Side-chain swaps in a minibinder designed against RsfS

The target was RsfS, a bacterial ribosomal silencing factor that keeps the ribosomal subunits from joining. Its binding site spanned a face of beta strands, the adjoining helices and several loops.

Target sequence: MLELVRNSLEDDKAEDIVVIELAGKSSIADYMVIASGNSNRMVSAMSDHLLRGLKAAGMKSIIAEGKDRGDWVLVDAGDVVVHLFRPEVRAFYNLEKMWGLELPESAQPFASKEA

Starting minibinder, 66 residues: SLSEEMEELLKELDSAMIEAGIPRGAYYNMKIIAEIVEKIEDEEEFEKAAKEVIKQLKELIEKIRQ

Here is the predicted structure of the unmutated complex.
Amino acid sequence: MLELVRNSLEDDKAEDIVVIELAGKSSIADYMVIASGNSNRMVSAMSDHLLRGLKAAGMKSIIAEGKDRGDWVLVDAGDVVVHLFRPEVRAFYNLEKMWGLELPESAQPFASKEA
Amino acid sequence: SLSEEMEELLKELDSAMIEAGIPRGAYYNMKIIAEIVEKIEDEEEFEKAAKEVIKQLKELIEKIRQ
Repeated sequence: MLELVRNSLEDDKAEDIVVIELAGKSSIADYMVIASGNSNRMVSAMSDHLLRGLKAAGMKSIIAEGKDRGDWVLVDAGDVVVHLFRPEVRAFYNLEKMWGLELPESAQPFASKEA
Repeated sequence: SLSEEMEELLKELDSAMIEAGIPRGAYYNMKIIAEIVEKIEDEEEFEKAAKEVIKQLKELIEKIRQ
């Protein structure tokens, strides 16, 4: 599932893809993925492509919020939670900060950044 | 307690996001982090992490309500 999500976002030219591994630490999800799109339309299109790919792979219960506006889209596919942002919205909420610097070592997941 | 304060602030964050009409993504993020923090067995590590979570929850709520 993670590779399907990563490939979908890369194919759509998503920027600054961050993967946070949660397996063994959280019962809610195995991965959290954060990525950016350069326009609201791009973010909405990326979310639509992702949802189509997840459904084709057999995922039956997928929740999506924010596709209409396209400045922040949340896709909850159970094992993977995806945040798609406009860059300014991503910087404003700064969800990554809590995963990198502010938690003790025992609570910090492995985070992979693609620069 | 720190656990009760985290739970109360998570509820407040969820409500703030709903009221603002934005995706509940910050709530999802903080809910996952709070779950991880609640599993910390070392009391000193728990307290440090829980205090940081509480700080971040308050900051998020302020950002949303501005």

Helix 2 of the three-helix binder made most of the starting contacts, reaching the target's Lys25 to Ile28 loop, strand residues Met32, Leu74, Asp76 and Val81, and helical residues Leu95, Met98 and Trp99. Helix 1 and the following loop met target Glu65 and Trp72, while helix 3 extended to target Phe92. All structures and outcomes here were computed rather than measured, so every effect on binding is a prediction. Each variant was built on and compared with the working design, the best one found up to that point.

Variant 1. Carrying A26F/E35L, the binder was predicted to attach less firmly. In helix 2, Ala26 had only grazed target Trp72 and Leu95, whereas Glu35 had hydrogen-bonded to target Ser26 and Ser27. A leucine side chain cannot make those bonds, and phenylalanine may have crowded its site, but the variant could not be placed reliably enough to confirm either idea.

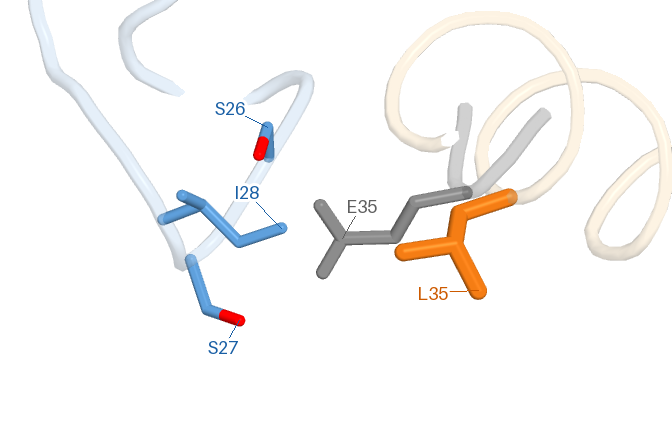
E35L beside target Ser26, Ser27 and Ile28, with the old side chain in gray, the new one in orange and target residues in blue. These views use one predicted model apiece and draw its polar contacts as dashes; the text follows the consensus of the predictions, so the two can differ.

Variant 2. For M17R/E52D, the computed binding verdict was neutral, and the swaps were not kept. In helix 1, Arg17 traded methionine's contact with target Trp72 for a salt bridge to target Glu65, which binder Arg24 also engaged. In helix 3, Asp52 touched target Leu101, where glutamate had sat near the like-charged target Glu102. Losses elsewhere, including the hydrogen bond from binder Glu45 to target Ser106, may have offset these gains.

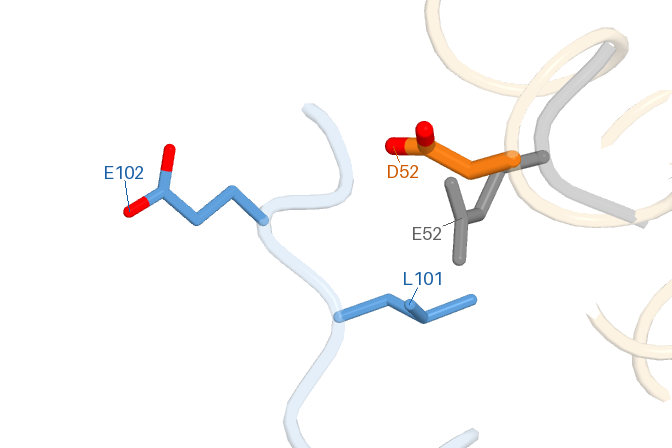
E52D with target Leu101 and Glu102.

Variant 3. With G25Y/K31F, predicted binding went down. Gly25 in helix 2 had scarcely met the target, whereas tyrosine lay against target Glu65, Trp72, Val73 and Leu74 and formed hydrogen bonds to the backbone there. Binder Met17 and Pro23 lost contact with target Trp72, suggesting that the ring displaced its neighbors. Binder Phe31 retained lysine's contact with target Ile28.

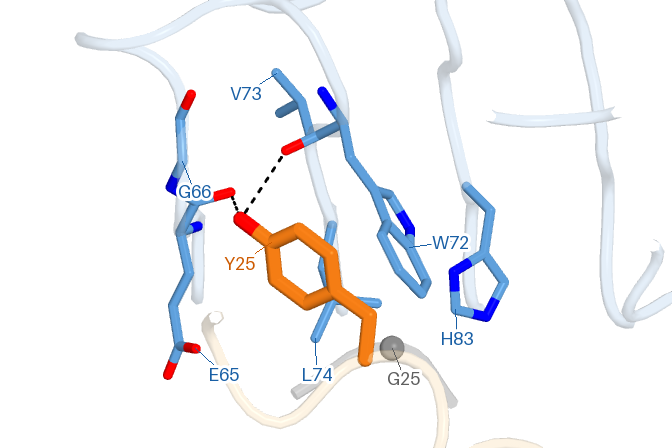
G25Y with target Glu65, Trp72, Val73 and Leu74.

Variant 4. After P23E/E35W, the modeled interface was plausibly far less stable. The binder's loop residue Pro23 had rested against target Glu65 and Trp72, so the swap risked putting like charges together. Trp35 also removed the carboxylate that had held the target's serines. No dependable binding geometry emerged to test these explanations.

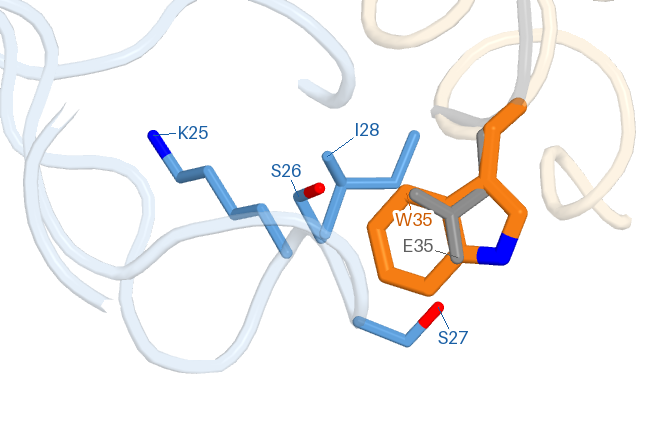
E35W laid onto the earlier design's pose, with target Lys25, Ser26, Ser27 and Ile28.

Variant 5. The binder carrying G25L/E52K was expected to hold the target less firmly. Leu25 reached target Trp72, His83, Phe85 and Leu95, and Lys52 replaced a like-charge approach to target Glu102 with a hydrogen bond to its backbone. Although binder Met30 lost target Met98, these mostly attractive changes did not readily explain the decline.

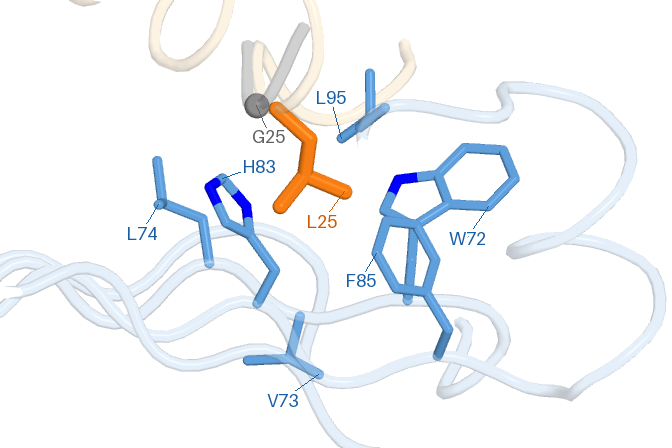
G25L with target Trp72, His83, Phe85 and Leu95.

Variant 6. The predicted verdict on I36Y/E45M was unfavorable. In helix 2, Tyr36 kept target Lys25 and Ala107 and bonded to the backbone of target Gln108, but gave up isoleucine's contact with target Trp99. In helix 3, Met45 lost glutamate's hydrogen bond to target Ser106. Either loss could have outweighed the new bond.

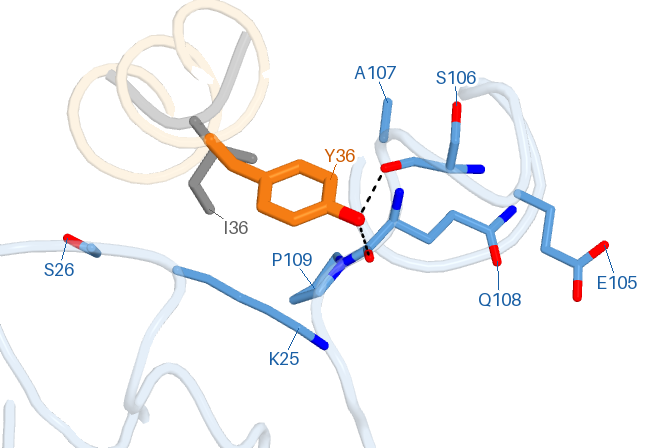
I36Y with target Lys25, Ala107 and Gln108.

Variant 7. When I32R/I40T was made, computed binding fell. Ile32 in helix 2 had nestled among target Leu22, Ile28 and Trp99. Arginine kept the tryptophan contact and found a salt bridge to target Asp30, but left the aliphatic residues, while binder Tyr28 lost target Asp76. A charge probably suited this nonpolar patch poorly. The binder's loop position 40 made only marginal contact before and after.

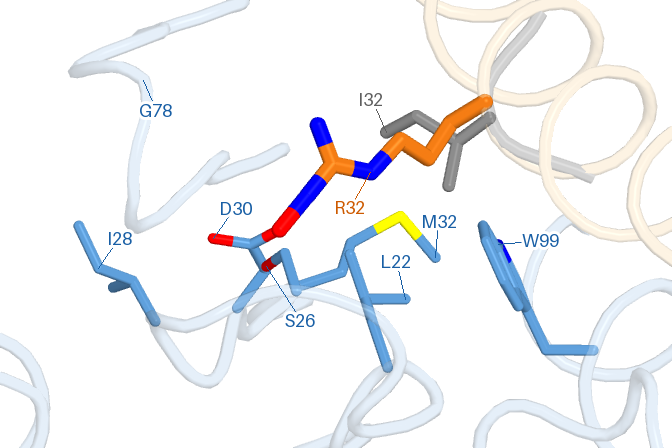
I32R with target Leu22, Ile28, Asp30 and Trp99.

Variant 8. Following N29L/K63E, the predicted interface was plausibly less stable. Asn29 in helix 2 had touched target Met32 and Leu95 and hydrogen-bonded to target Trp99, while Lys63 in helix 3 had bonded to the backbone of target Phe92. Neither new side chain could supply the same bond, a possible cause, although the variant's position on the target was uncertain.

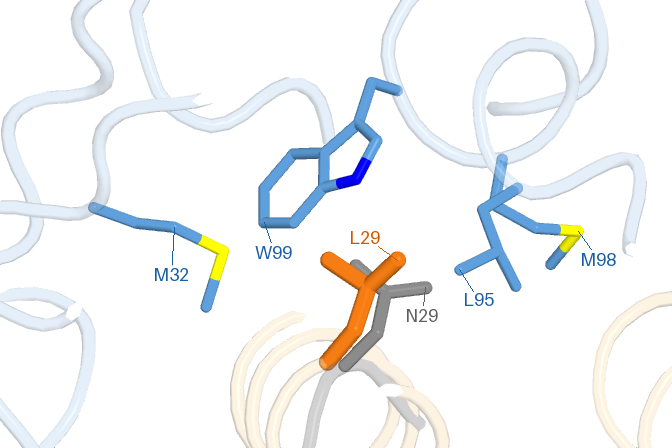
N29L with target Met32, Leu95, Met98 and Trp99.

Variant 9. Carrying I33H/K63W, the binder was predicted to attach more loosely. Ile33 in helix 2 had fitted against target Met98, Trp99 and Leu103; the more polar histidine bonded to the Met98 backbone but lost Leu103. Binder Trp63 still touched target Phe92, without lysine's hydrogen bond. Poorer nonpolar packing and that missing bond may both have contributed.

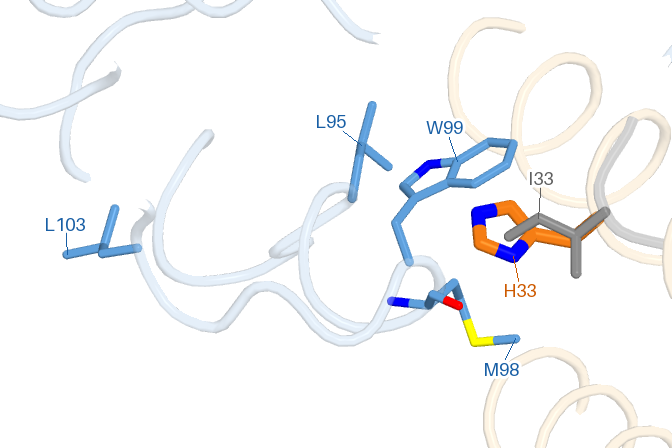
I33H with target Met98, Trp99 and Leu103.

Variant 10. For Y28K/N29D, the computed binding verdict was favorable, and this became the working design. In helix 2, Tyr28 had lain across target Leu74, Asp76 and Val81, hydrogen-bonding to the aspartate. Lysine formed a salt bridge with it instead and touched target Ile28 and Val81. Binder Asp29 preserved asparagine's hydrogen bond to target Trp99 and also bonded to target His83. Better polar pairing with the strands probably outweighed the contacts lost elsewhere, including that of binder Ile36 with target Trp99, though neither swap could be credited alone.

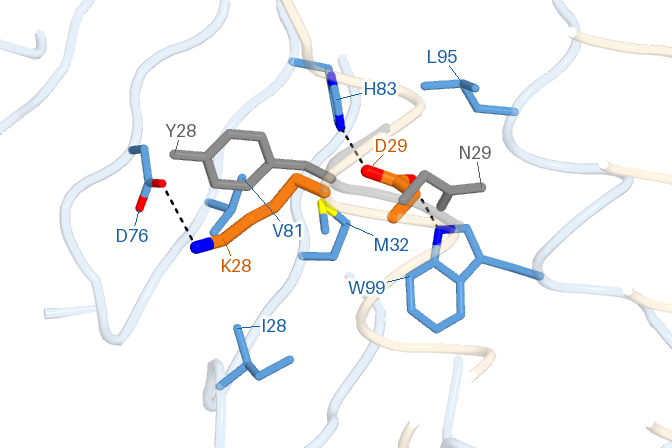
Y28K/N29D with target Asp76, Val81, His83 and Trp99.

Variant 11. With D29V/E35V, predicted binding dropped sharply. Val29 stayed against target Met32 and Trp99 but lost aspartate's hydrogen bonds to target His83 and Trp99. Val35 left the target's serines and merely brushed its Ile28. Removing polar anchors at both ends of the helix 2 contact surface likely explained the size of the drop.

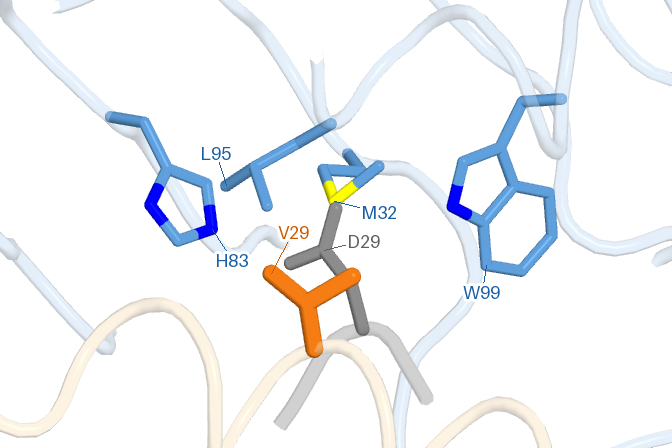
D29V with target Met32, His83 and Trp99.

Variant 12. After D14L/M17E, the modeled interface was plausibly far more stable, and both helix 1 swaps were carried forward. Position 14 had no persistent target contact before or after, and Glu17 only skimmed target Trp72, on which methionine had rested. Binder Arg24 gained a salt bridge to target Glu65, and binder Gln56 met target Met98. That bridge had also appeared in the neutral variant 2, so the contacts left much of this gain unexplained.

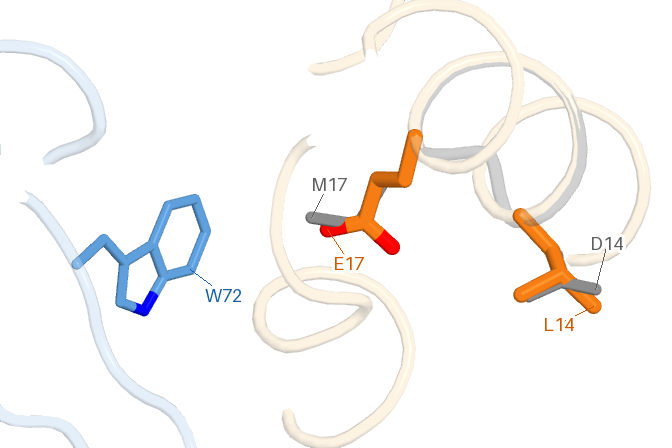
D14L/M17E with target Trp72.

Variant 13. The binder carrying I33L/F46R was expected to attach more firmly and became the working design. Leu33 touched target Met98 and Trp99 as isoleucine had, preserving the nonpolar match, while position 46 in helix 3 had no lasting target contact in either form. Binder Ile36 gained target Ser26, and binder Gln56 lost target Met98. These small changes offered no clear cause for the improvement.

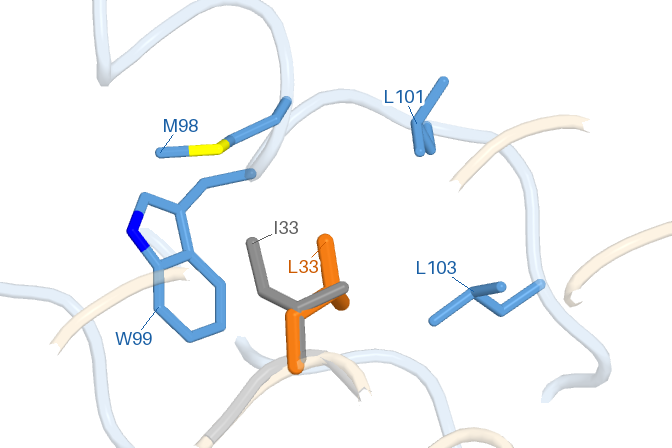
I33L with target Met98, Trp99, Leu101 and Leu103.

Variant 14. The predicted verdict on D29M/L33A was unfavorable. Met29 lay among target Met32, Leu95, Met98 and Trp99 but lacked aspartate's hydrogen bonds. The short Ala33 kept target Met98 and no longer reached target Trp99. Methionine's packing apparently could not compensate for the combined losses.

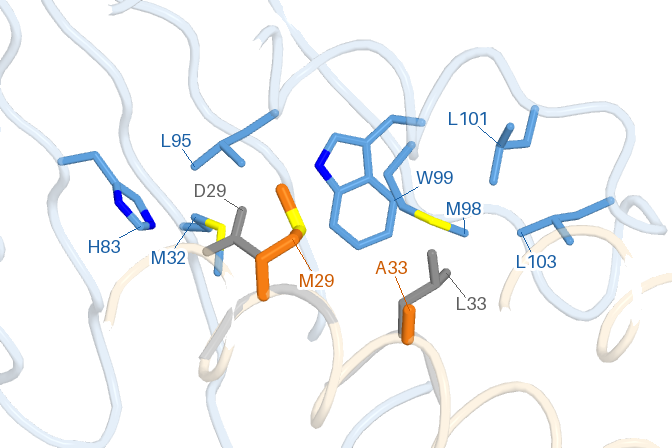
D29M/L33A with target Met32, His83, Met98 and Trp99.

Variant 15. When E17D/K63A was made, computed binding fell steeply. Glu17 had made little contact with target Trp72, whereas Lys63 had both lain against target Phe92 and bonded to its backbone. Truncating the lysine was the more obvious suspect, but without a trustworthy model of the complex, a contribution from Asp17 could not be excluded.

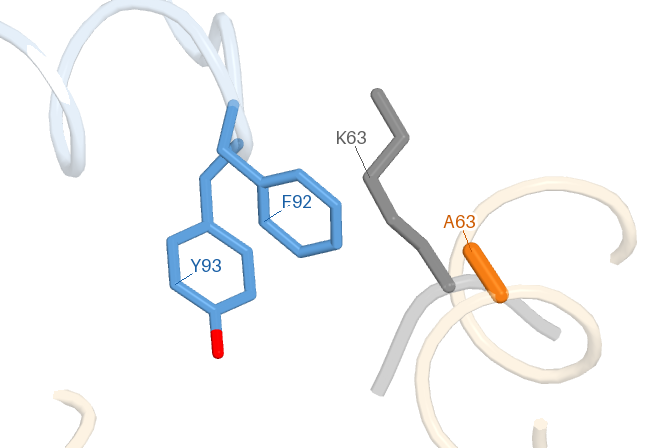
K63A laid onto the earlier design's pose, with target Phe92 and Tyr93.

Variant 16. Following K39E/K63E, the predicted interface was plausibly less stable. Lys39 at the end of helix 2 had lightly touched target Lys25, Ser26 and Ser27, and glutamate made no consistent contact. Binder Glu63 stayed against target Phe92 but lost the backbone hydrogen bond, presumably because a carboxylate cannot donate to a carbonyl oxygen.

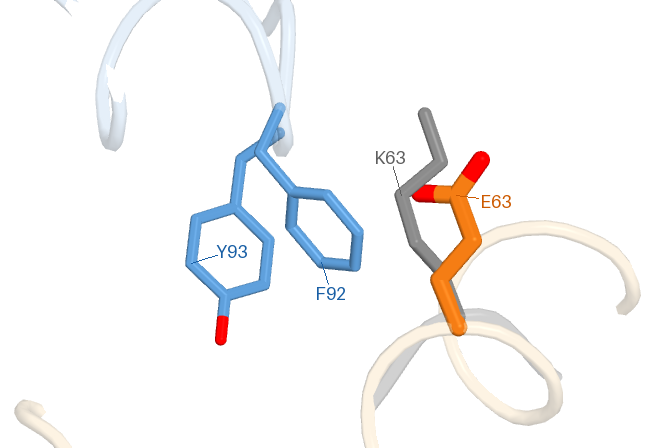
K63E with target Phe92 and Tyr93.

Variant 17. Carrying R24Y/K28Y, the binder was predicted to attach far less firmly. Its loop residue Arg24 had held target Glu65 through a salt bridge and a backbone hydrogen bond, and tyrosine kept neither. Tyr28 recovered its starting contacts at the cost of the salt bridge to target Asp76. The acidic strand residues thus appeared to prefer positively charged partners.

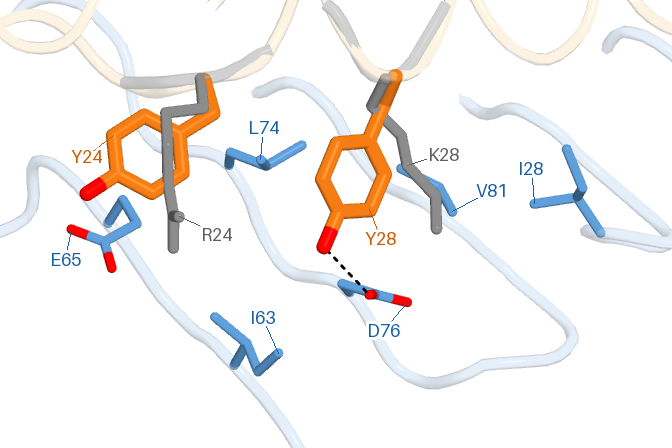
R24Y/K28Y with target Glu65, Leu74, Asp76 and Val81.

Variant 18. For E59D/K63T, the computed binding verdict was unfavorable. In helix 3, Asp59 lost glutamate's salt bridge to target Lys97, and Thr63 touched target Phe92 without bonding to its backbone. Both replacements were probably too short to reach their polar partners.

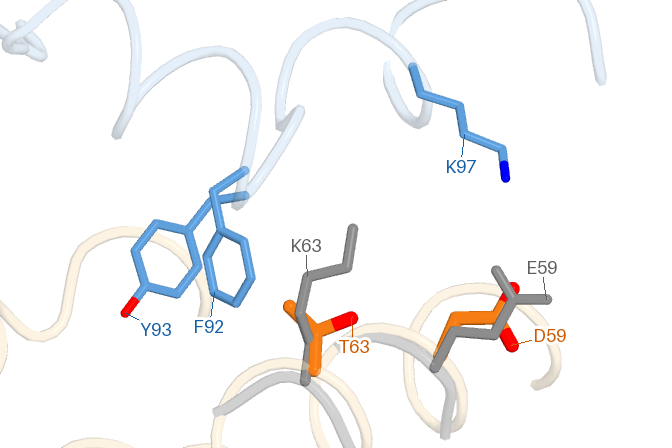
E59D/K63T with target Phe92, Tyr93 and Lys97.

Variant 19. With D29N/E35R, predicted binding went down greatly. The binder shifted on the target, leaving Asn29 against target Trp72 and Leu74 instead of bonded to His83 and Trp99, while Arg35 lost hold of the target's serine loop. Asparagine had been compatible with the starting placement, so the charge reversal at position 35 seemed the likelier cause, though it was not tested alone.

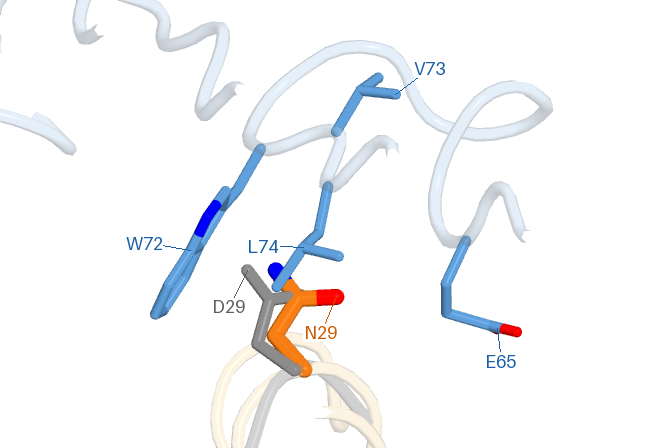
D29N, with the old binder laid onto the new pose, beside target Glu65, Trp72, Val73 and Leu74.

The best design overall was variant 13, which combined D14L/M17E/Y28K/N29D/I33L/F46R. It was predicted to bind far better than the starting design, and its interface was modeled with confidence.

Final sequence: SLSEEMEELLKELLSAEIEAGIPRGAYKDMKILAEIVEKIEDEEEREKAAKEVIKQLKELIEKIRQ

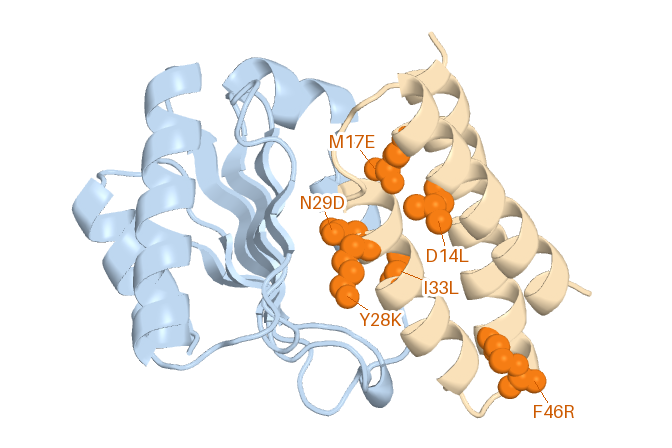
The whole final complex, with the target in pale blue, the binder in pale orange and side chains that differ from the start as orange spheres.

The predictions favored a nonpolar center held in place by specific polar contacts, although paired swaps made each positional preference an inference. At the center, they favored sizable aliphatic side chains on helix 2: Ile32 against target Leu22, Ile28 and Trp99, Leu33 against target Met98 and Trp99, and Ile36 against target Lys25 and Ala107. Around it, they favored positive charges at binder positions 24 and 28 for target Glu65 and Asp76, aspartate at 29 for target His83 and Trp99, and glutamate at 35 for target Ser26 and Ser27. On helix 3, long charged side chains fared best, with Glu59 reaching target Lys97 and Lys63 the backbone of target Phe92. Binder Leu14, Glu17 and Arg46 accompanied predicted gains despite little or no target contact.

The predictions disfavored bulk in place of binder Gly25, nonpolar residues at 29, arginine at 32, and histidine or alanine at 33. Every variant that replaced binder Glu35 or Lys63 was predicted to bind more weakly, which argued for preserving their hydrogen bonds rather than trading them for nonpolar packing.